Biochemist: What surface does the binder cover?

Structural biologist: A mostly helical face of a DUF3597 domain-containing protein, with an adjoining loop. Every structure and binding outcome here is computed, not measured.

Biochemist: The target sequence is MTDKQPNLGIDGYPRKKQDDEKISQDVLALFNTPSGQEVLKYLRSITIDVISGANISDNELRHLEGQRYLVALIIRRMNHATSIKSKDNE

The starting minibinder, our first template, is MSSSSSSKSELKAKLIKARSQLTELQIKILGKLDAGEPPSKEAVKAFIEYMEEAIELAKKLGSPASKFIAKAIARRGKEIEEQIKKIKS

Edited residues are always the binder's, and the partners they touch are the target's. Asp34 packs against Ile10 and forms a salt bridge with Arg76. With Asp34 to Arg, would predicted binding suffer?

Structural biologist: Yes, severely. No reliable pose emerges, probably because an attraction to target Arg76 becomes a repulsion.

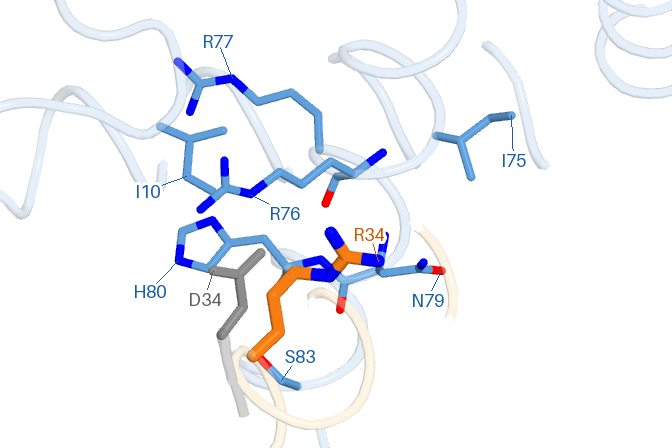
Asp34 to Arg, overlaid on the template pose near target Ile10 and Arg76, with the old side chain gray, the new orange and target residues blue. Dashes in these pictures mark polar contacts in a single prediction; only those that persist from model to model count as bonds in the text.

Biochemist: Phe68 rests on Arg62 and Glu65, which Ala72 grazes. Do Phe68 to Glu and Ala72 to Glu weaken or strengthen predicted binding?

Structural biologist: Neither, so the template stays. Glu68 keeps only Arg62, and Glu72 finds no stable partner. A new salt bridge from binder Lys12 to target Asp58 may offset the losses.

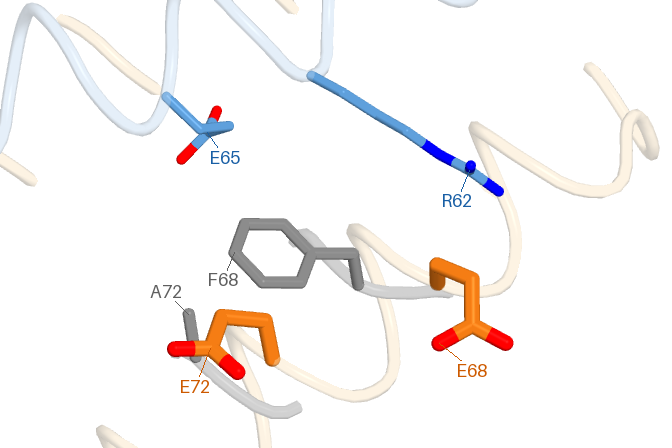
Phe68 to Glu and Ala72 to Glu, beside target Arg62 and Glu65.

Biochemist: Ser9 touches Ala54 and hydrogen-bonds to its backbone. Say what Ser9 to Asn, with Ala72 to Leu near Glu65, does to the modelled interaction.

Structural biologist: It tightens, and this becomes the template. Asn9 hydrogen-bonds to Asn55, while Leu72 still only grazes Glu65. The longer amide may suit that loop, but either edit could be responsible.

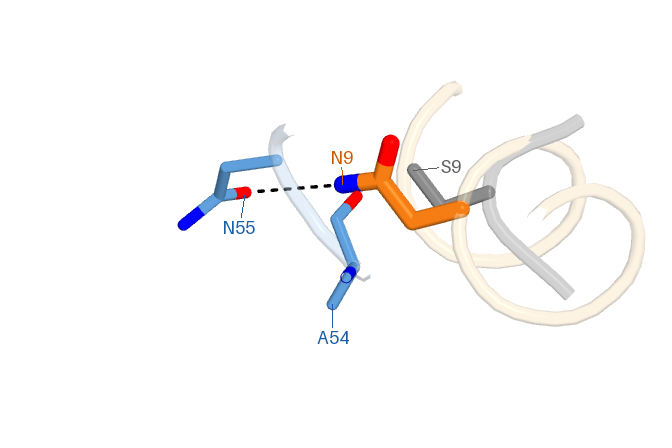
Ser9 to Asn, beside target Ala54 and Asn55.

Biochemist: Lys12 lies against Ile56 and hydrogen-bonds to its backbone; Ile69 packs against Leu61 and Glu65. Are Lys12 to Phe and Ile69 to Val expected to enhance or reduce affinity?

Structural biologist: Expected to reduce it sharply, leaving no dependable pose. Phenylalanine cannot donate that bond and valine is shorter, so either could hurt.

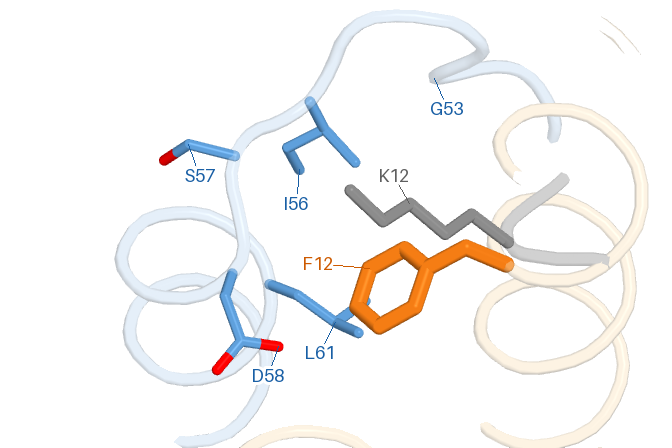
Lys12 to Phe, overlaid on the template pose near target Ile56 and Asp58.

Biochemist: Assume Ile69 to Thr alone, at that same contact with Leu61 and Glu65. Is binding predicted to drop?

Structural biologist: Yes, steeply, again without a credible pose. A smaller, polar side chain probably covers target Leu61 poorly.

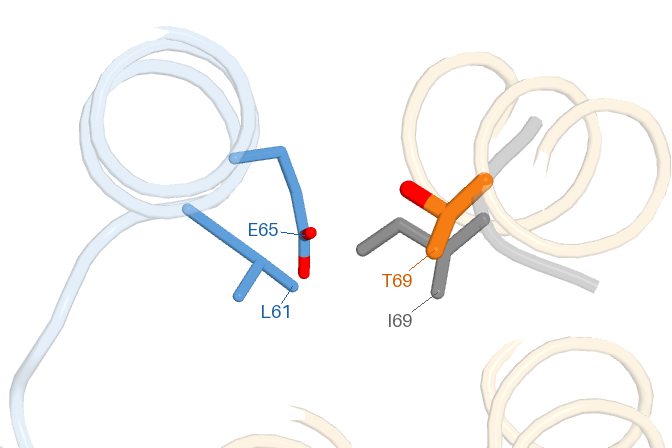
Ile69 to Thr, beside target Leu61 and Glu65.

Biochemist: Leu30 leans on Arg76, and Ala35's backbone hydrogen-bonds to Lys87. With Leu30 to Ile and Ala35 to Lys, would predicted binding suffer?

Structural biologist: Yes, badly. Ile30 still meets Arg76, but Lys35 trades the bond for packing against Ser83. Added positive charge may be unwelcome near target Lys87, though isoleucine's branching could also matter.

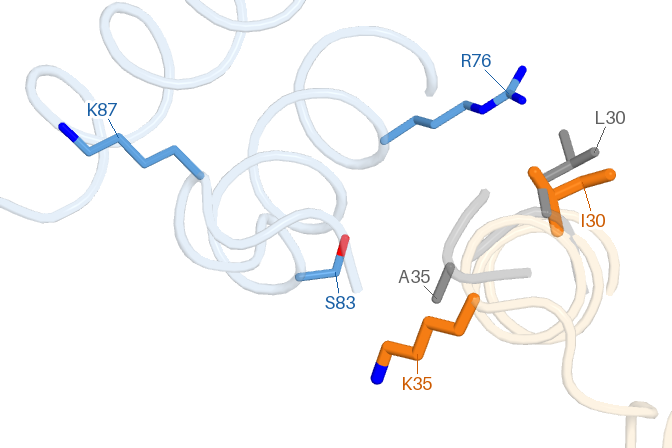
Leu30 to Ile and Ala35 to Lys, near target Arg76, Ser83 and Lys87.

Biochemist: Thr23 packs against Ile48 and Arg68, Ala13 brushes Ile51, Ser66 brushes Asp58, and Gln83 has no regular partner. Do Ala13 to Ile, Thr23 to Ile, Ser66 to Ala and Gln83 to Met weaken or strengthen predicted binding?

Structural biologist: They strengthen it, and all four enter the template. The first three keep their partners, Met83 grazes Arg76, and binder Ile16 gains a backbone hydrogen bond to target Arg68. Ile23 plausibly suits hydrophobic Ile48 better, but no edit is isolated.

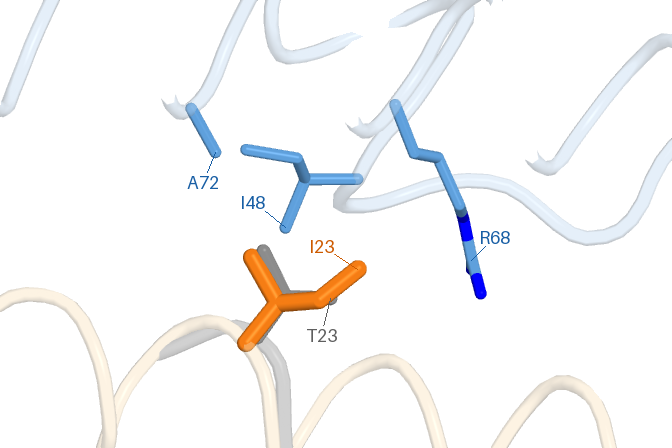
Thr23 to Ile, beside target Ile48 and Arg68.

Biochemist: Lys12 still holds Ile56. Say what Lys12 to Glu does to the modelled interaction.

Structural biologist: It loosens greatly. Glu12 touches Ala54 instead. Like phenylalanine, glutamate cannot donate a hydrogen bond to Ile56's backbone, which suggests that bond matters.

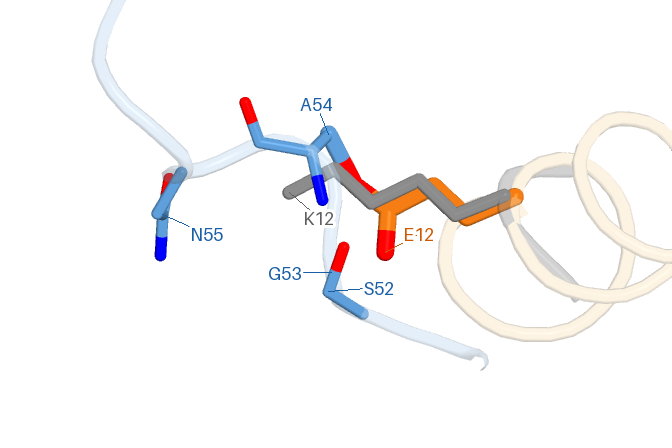
Lys12 to Glu, with the template overlaid on the new pose near target Gly53 and Ala54.

Biochemist: Leu15 skims Leu61, Ile27 packs against Ala72 and Ile75, and Ile69 against Leu61 and Glu65. Ala65 nestles among Asp58, Leu61 and Arg62, its backbone bonded to Asp58. Are Leu15 to Glu, Ile27 to Val, Ala65 to Arg and Ile69 to Leu expected to enhance or reduce affinity?

Structural biologist: Expected to reduce it drastically, with no trustworthy pose. Arginine may crowd alanine's niche, but any of the four could contribute.

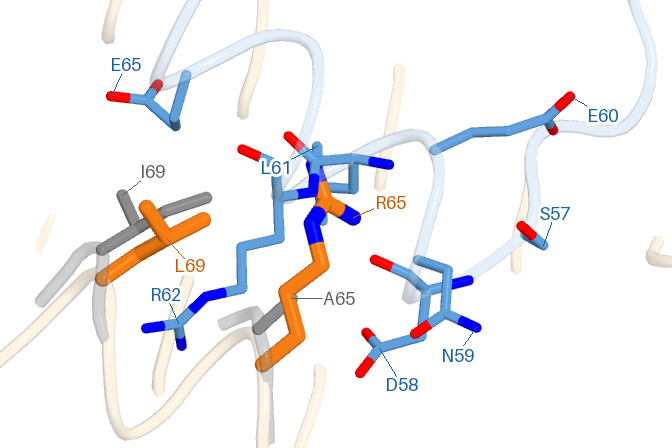
Ala65 to Arg and Ile69 to Leu, overlaid on the template pose near target Asp58, Leu61, Arg62 and Glu65.

Biochemist: Phe47, in the binder's second helix, makes no lasting target contact. Assume Phe47 to His. Is binding predicted to drop?

Structural biologist: No, it's predicted to rise, and the template takes His47. It has no steady partner either, so contacts don't explain the gain.

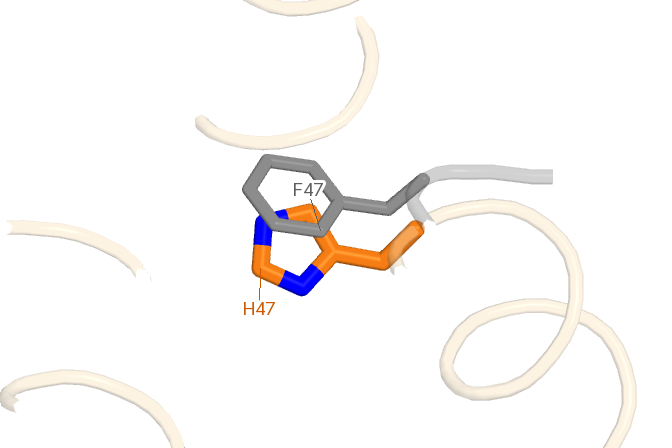
Phe47 to His, with no target residue close enough to draw.

Biochemist: Ser20 hydrogen-bonds to Ile48's backbone, and Ala65 sits against Asp58, Leu61 and Arg62. With Ser20 to Gly and Ala65 to Gly, would predicted binding suffer?

Structural biologist: No, it holds steady, and the template stands. Gly20 merely brushes Ile48 and Arg68, while Gly65 keeps only the backbone bond to Asp58. Both sites apparently tolerate tiny residues.

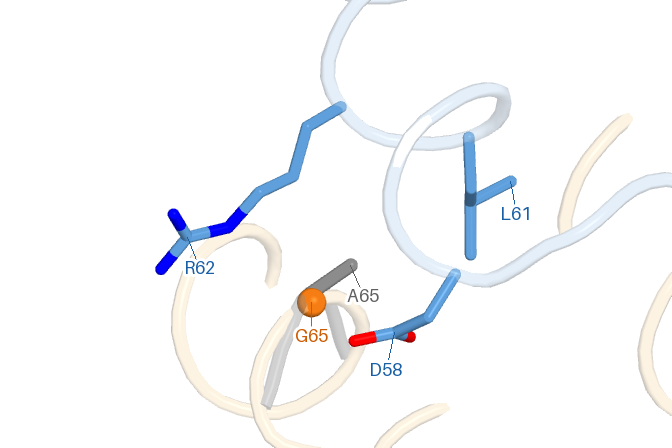
Ala65 to Gly, beside target Asp58, Leu61 and Arg62.

Biochemist: Ser20 therefore still bonds to Ile48, and Leu72 grazes Glu65. Do Ser20 to Gly and Leu72 to Asn weaken or strengthen predicted binding?

Structural biologist: They strengthen it, and both carry forward. Gly20 again gives up its bond, but Asn72 hydrogen-bonds to Glu65, and binder Phe68 regains contact there. An amide suits a carboxylate, making Asn72 the likelier contributor, though it isn't tested alone.

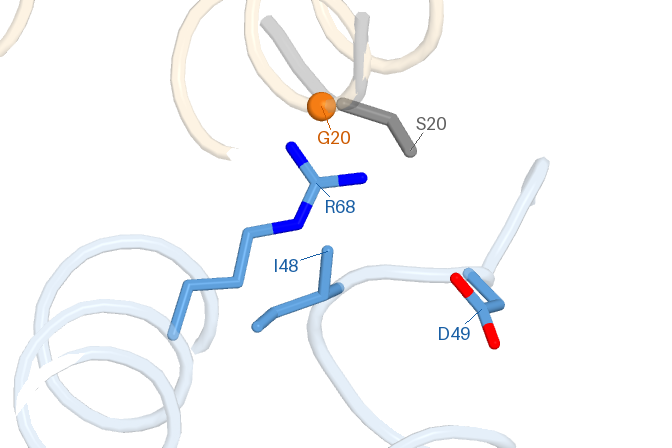
Ser20 to Gly, beside target Ile48 and Arg68.

Biochemist: Ile13 now rests on Gly53. Say what Ile13 to Val does to the modelled interaction.

Structural biologist: Nothing notable, so Ile13 stays. Valine reaches Gly53 too, suggesting the extra carbon adds little.

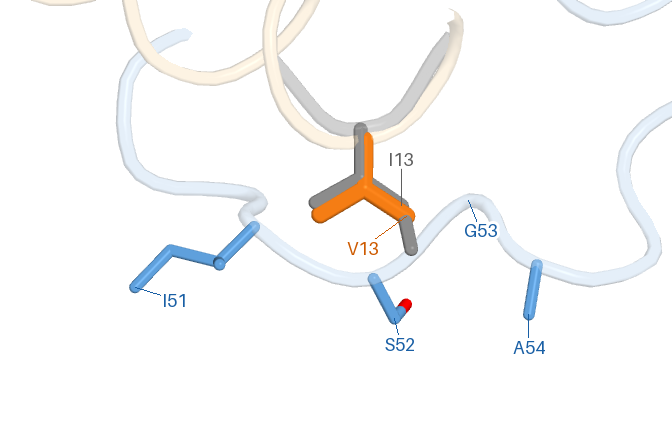
Ile13 to Val, beside target Ile51 and Gly53.

Biochemist: Ala74 has no settled partner, and binder Arg76 sits near the target's own Arg76. Are Ala74 to Lys and Arg76 to Glu expected to enhance or reduce affinity?

Structural biologist: Neither is expected, and the template remains. Lys74 finds no partner, and Glu76 lies near Glu65, perhaps exchanging one repulsion for another.

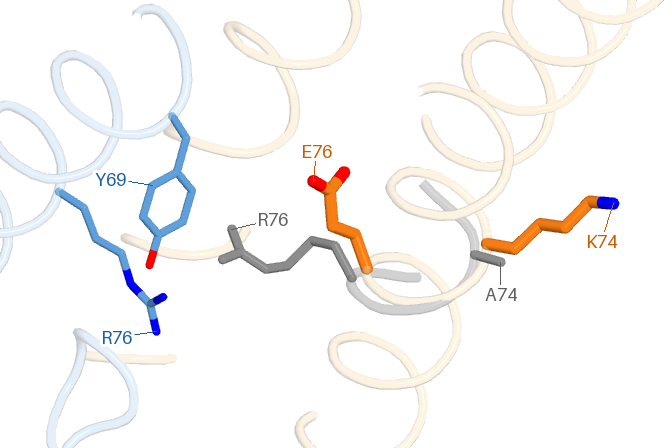
Arg76 to Glu and Ala74 to Lys, with target Tyr69 and Arg76.

Biochemist: Glu24 forms a salt bridge with Arg44 but lies near Asp49; Ile27 packs against Ala72 and Ile75. Assume Glu24 to Arg and Ile27 to Ala. Is binding predicted to drop?

Structural biologist: Yes, so neither is kept. Arg24 pairs with Asp49 instead, while Ala27 retains its partners and adds Arg76. Alanine probably buries less hydrophobic surface, although losing the Arg44 bridge may also cost.

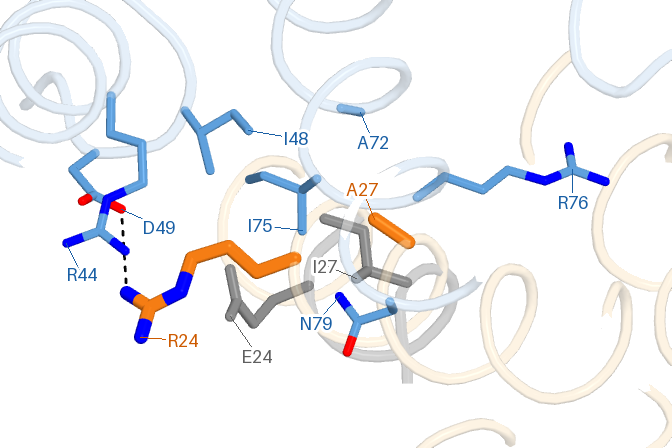
Ile27 to Ala and Glu24 to Arg, near target Arg44, Asp49, Ala72 and Ile75.

Biochemist: Binder Leu61 just reaches target Leu61. With Leu61 to Ile, would predicted binding suffer?

Structural biologist: No, it stays level, and the template is unchanged. Ile61 loses that faint contact, which presumably contributes little.

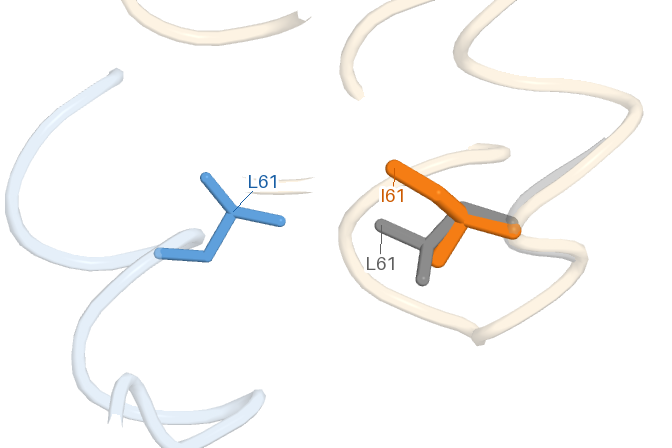
Leu61 to Ile, near target Leu61.

Biochemist: Which design comes out best?

Structural biologist: The template from the round that pairs Gly20 with Asn72. It has a confidently modelled interface and is predicted to bind far better than the start.

Its sequence is MSSSSSSKNELKIKLIKARGQLIELQIKILGKLDAGEPPSKEAVKAHIEYMEEAIELAKKLGSPAAKFIAKNIARRGKEIEEMIKKIKS

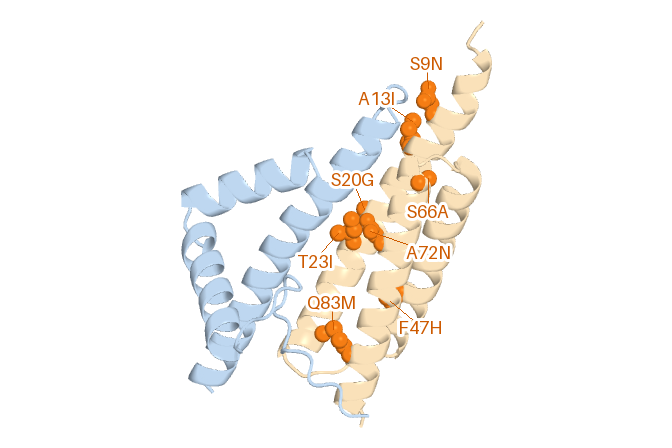
The whole final complex, target pale blue and binder pale orange, with side chains that differ from the start as orange spheres.

Biochemist: What does this target want from a binder?

Structural biologist: The predictions favor the binder's first and third helices carrying the interface. The clearest preferences are acidic Asp34 against target Arg76, a donor like Lys12 for target Ile56's backbone, and hydrophobic Ile69 against target Leu61.

More tentatively, they favor binder Ile16, Ile23, Ile27 and Leu30 as a hydrophobic strip, small residues at binder positions 20 and 65, and binder Arg19 and Asn72 engaging target Glu65. Binder Glu24 supplies a salt bridge to target Arg44, and His47 helps for reasons unexplained.

They disfavor reversing the charge at binder positions 12 or 34 and putting a small polar residue at 69. Bulk at 65, lysine at 35 and trimming 27 also look risky, though those appear only in combination with other edits.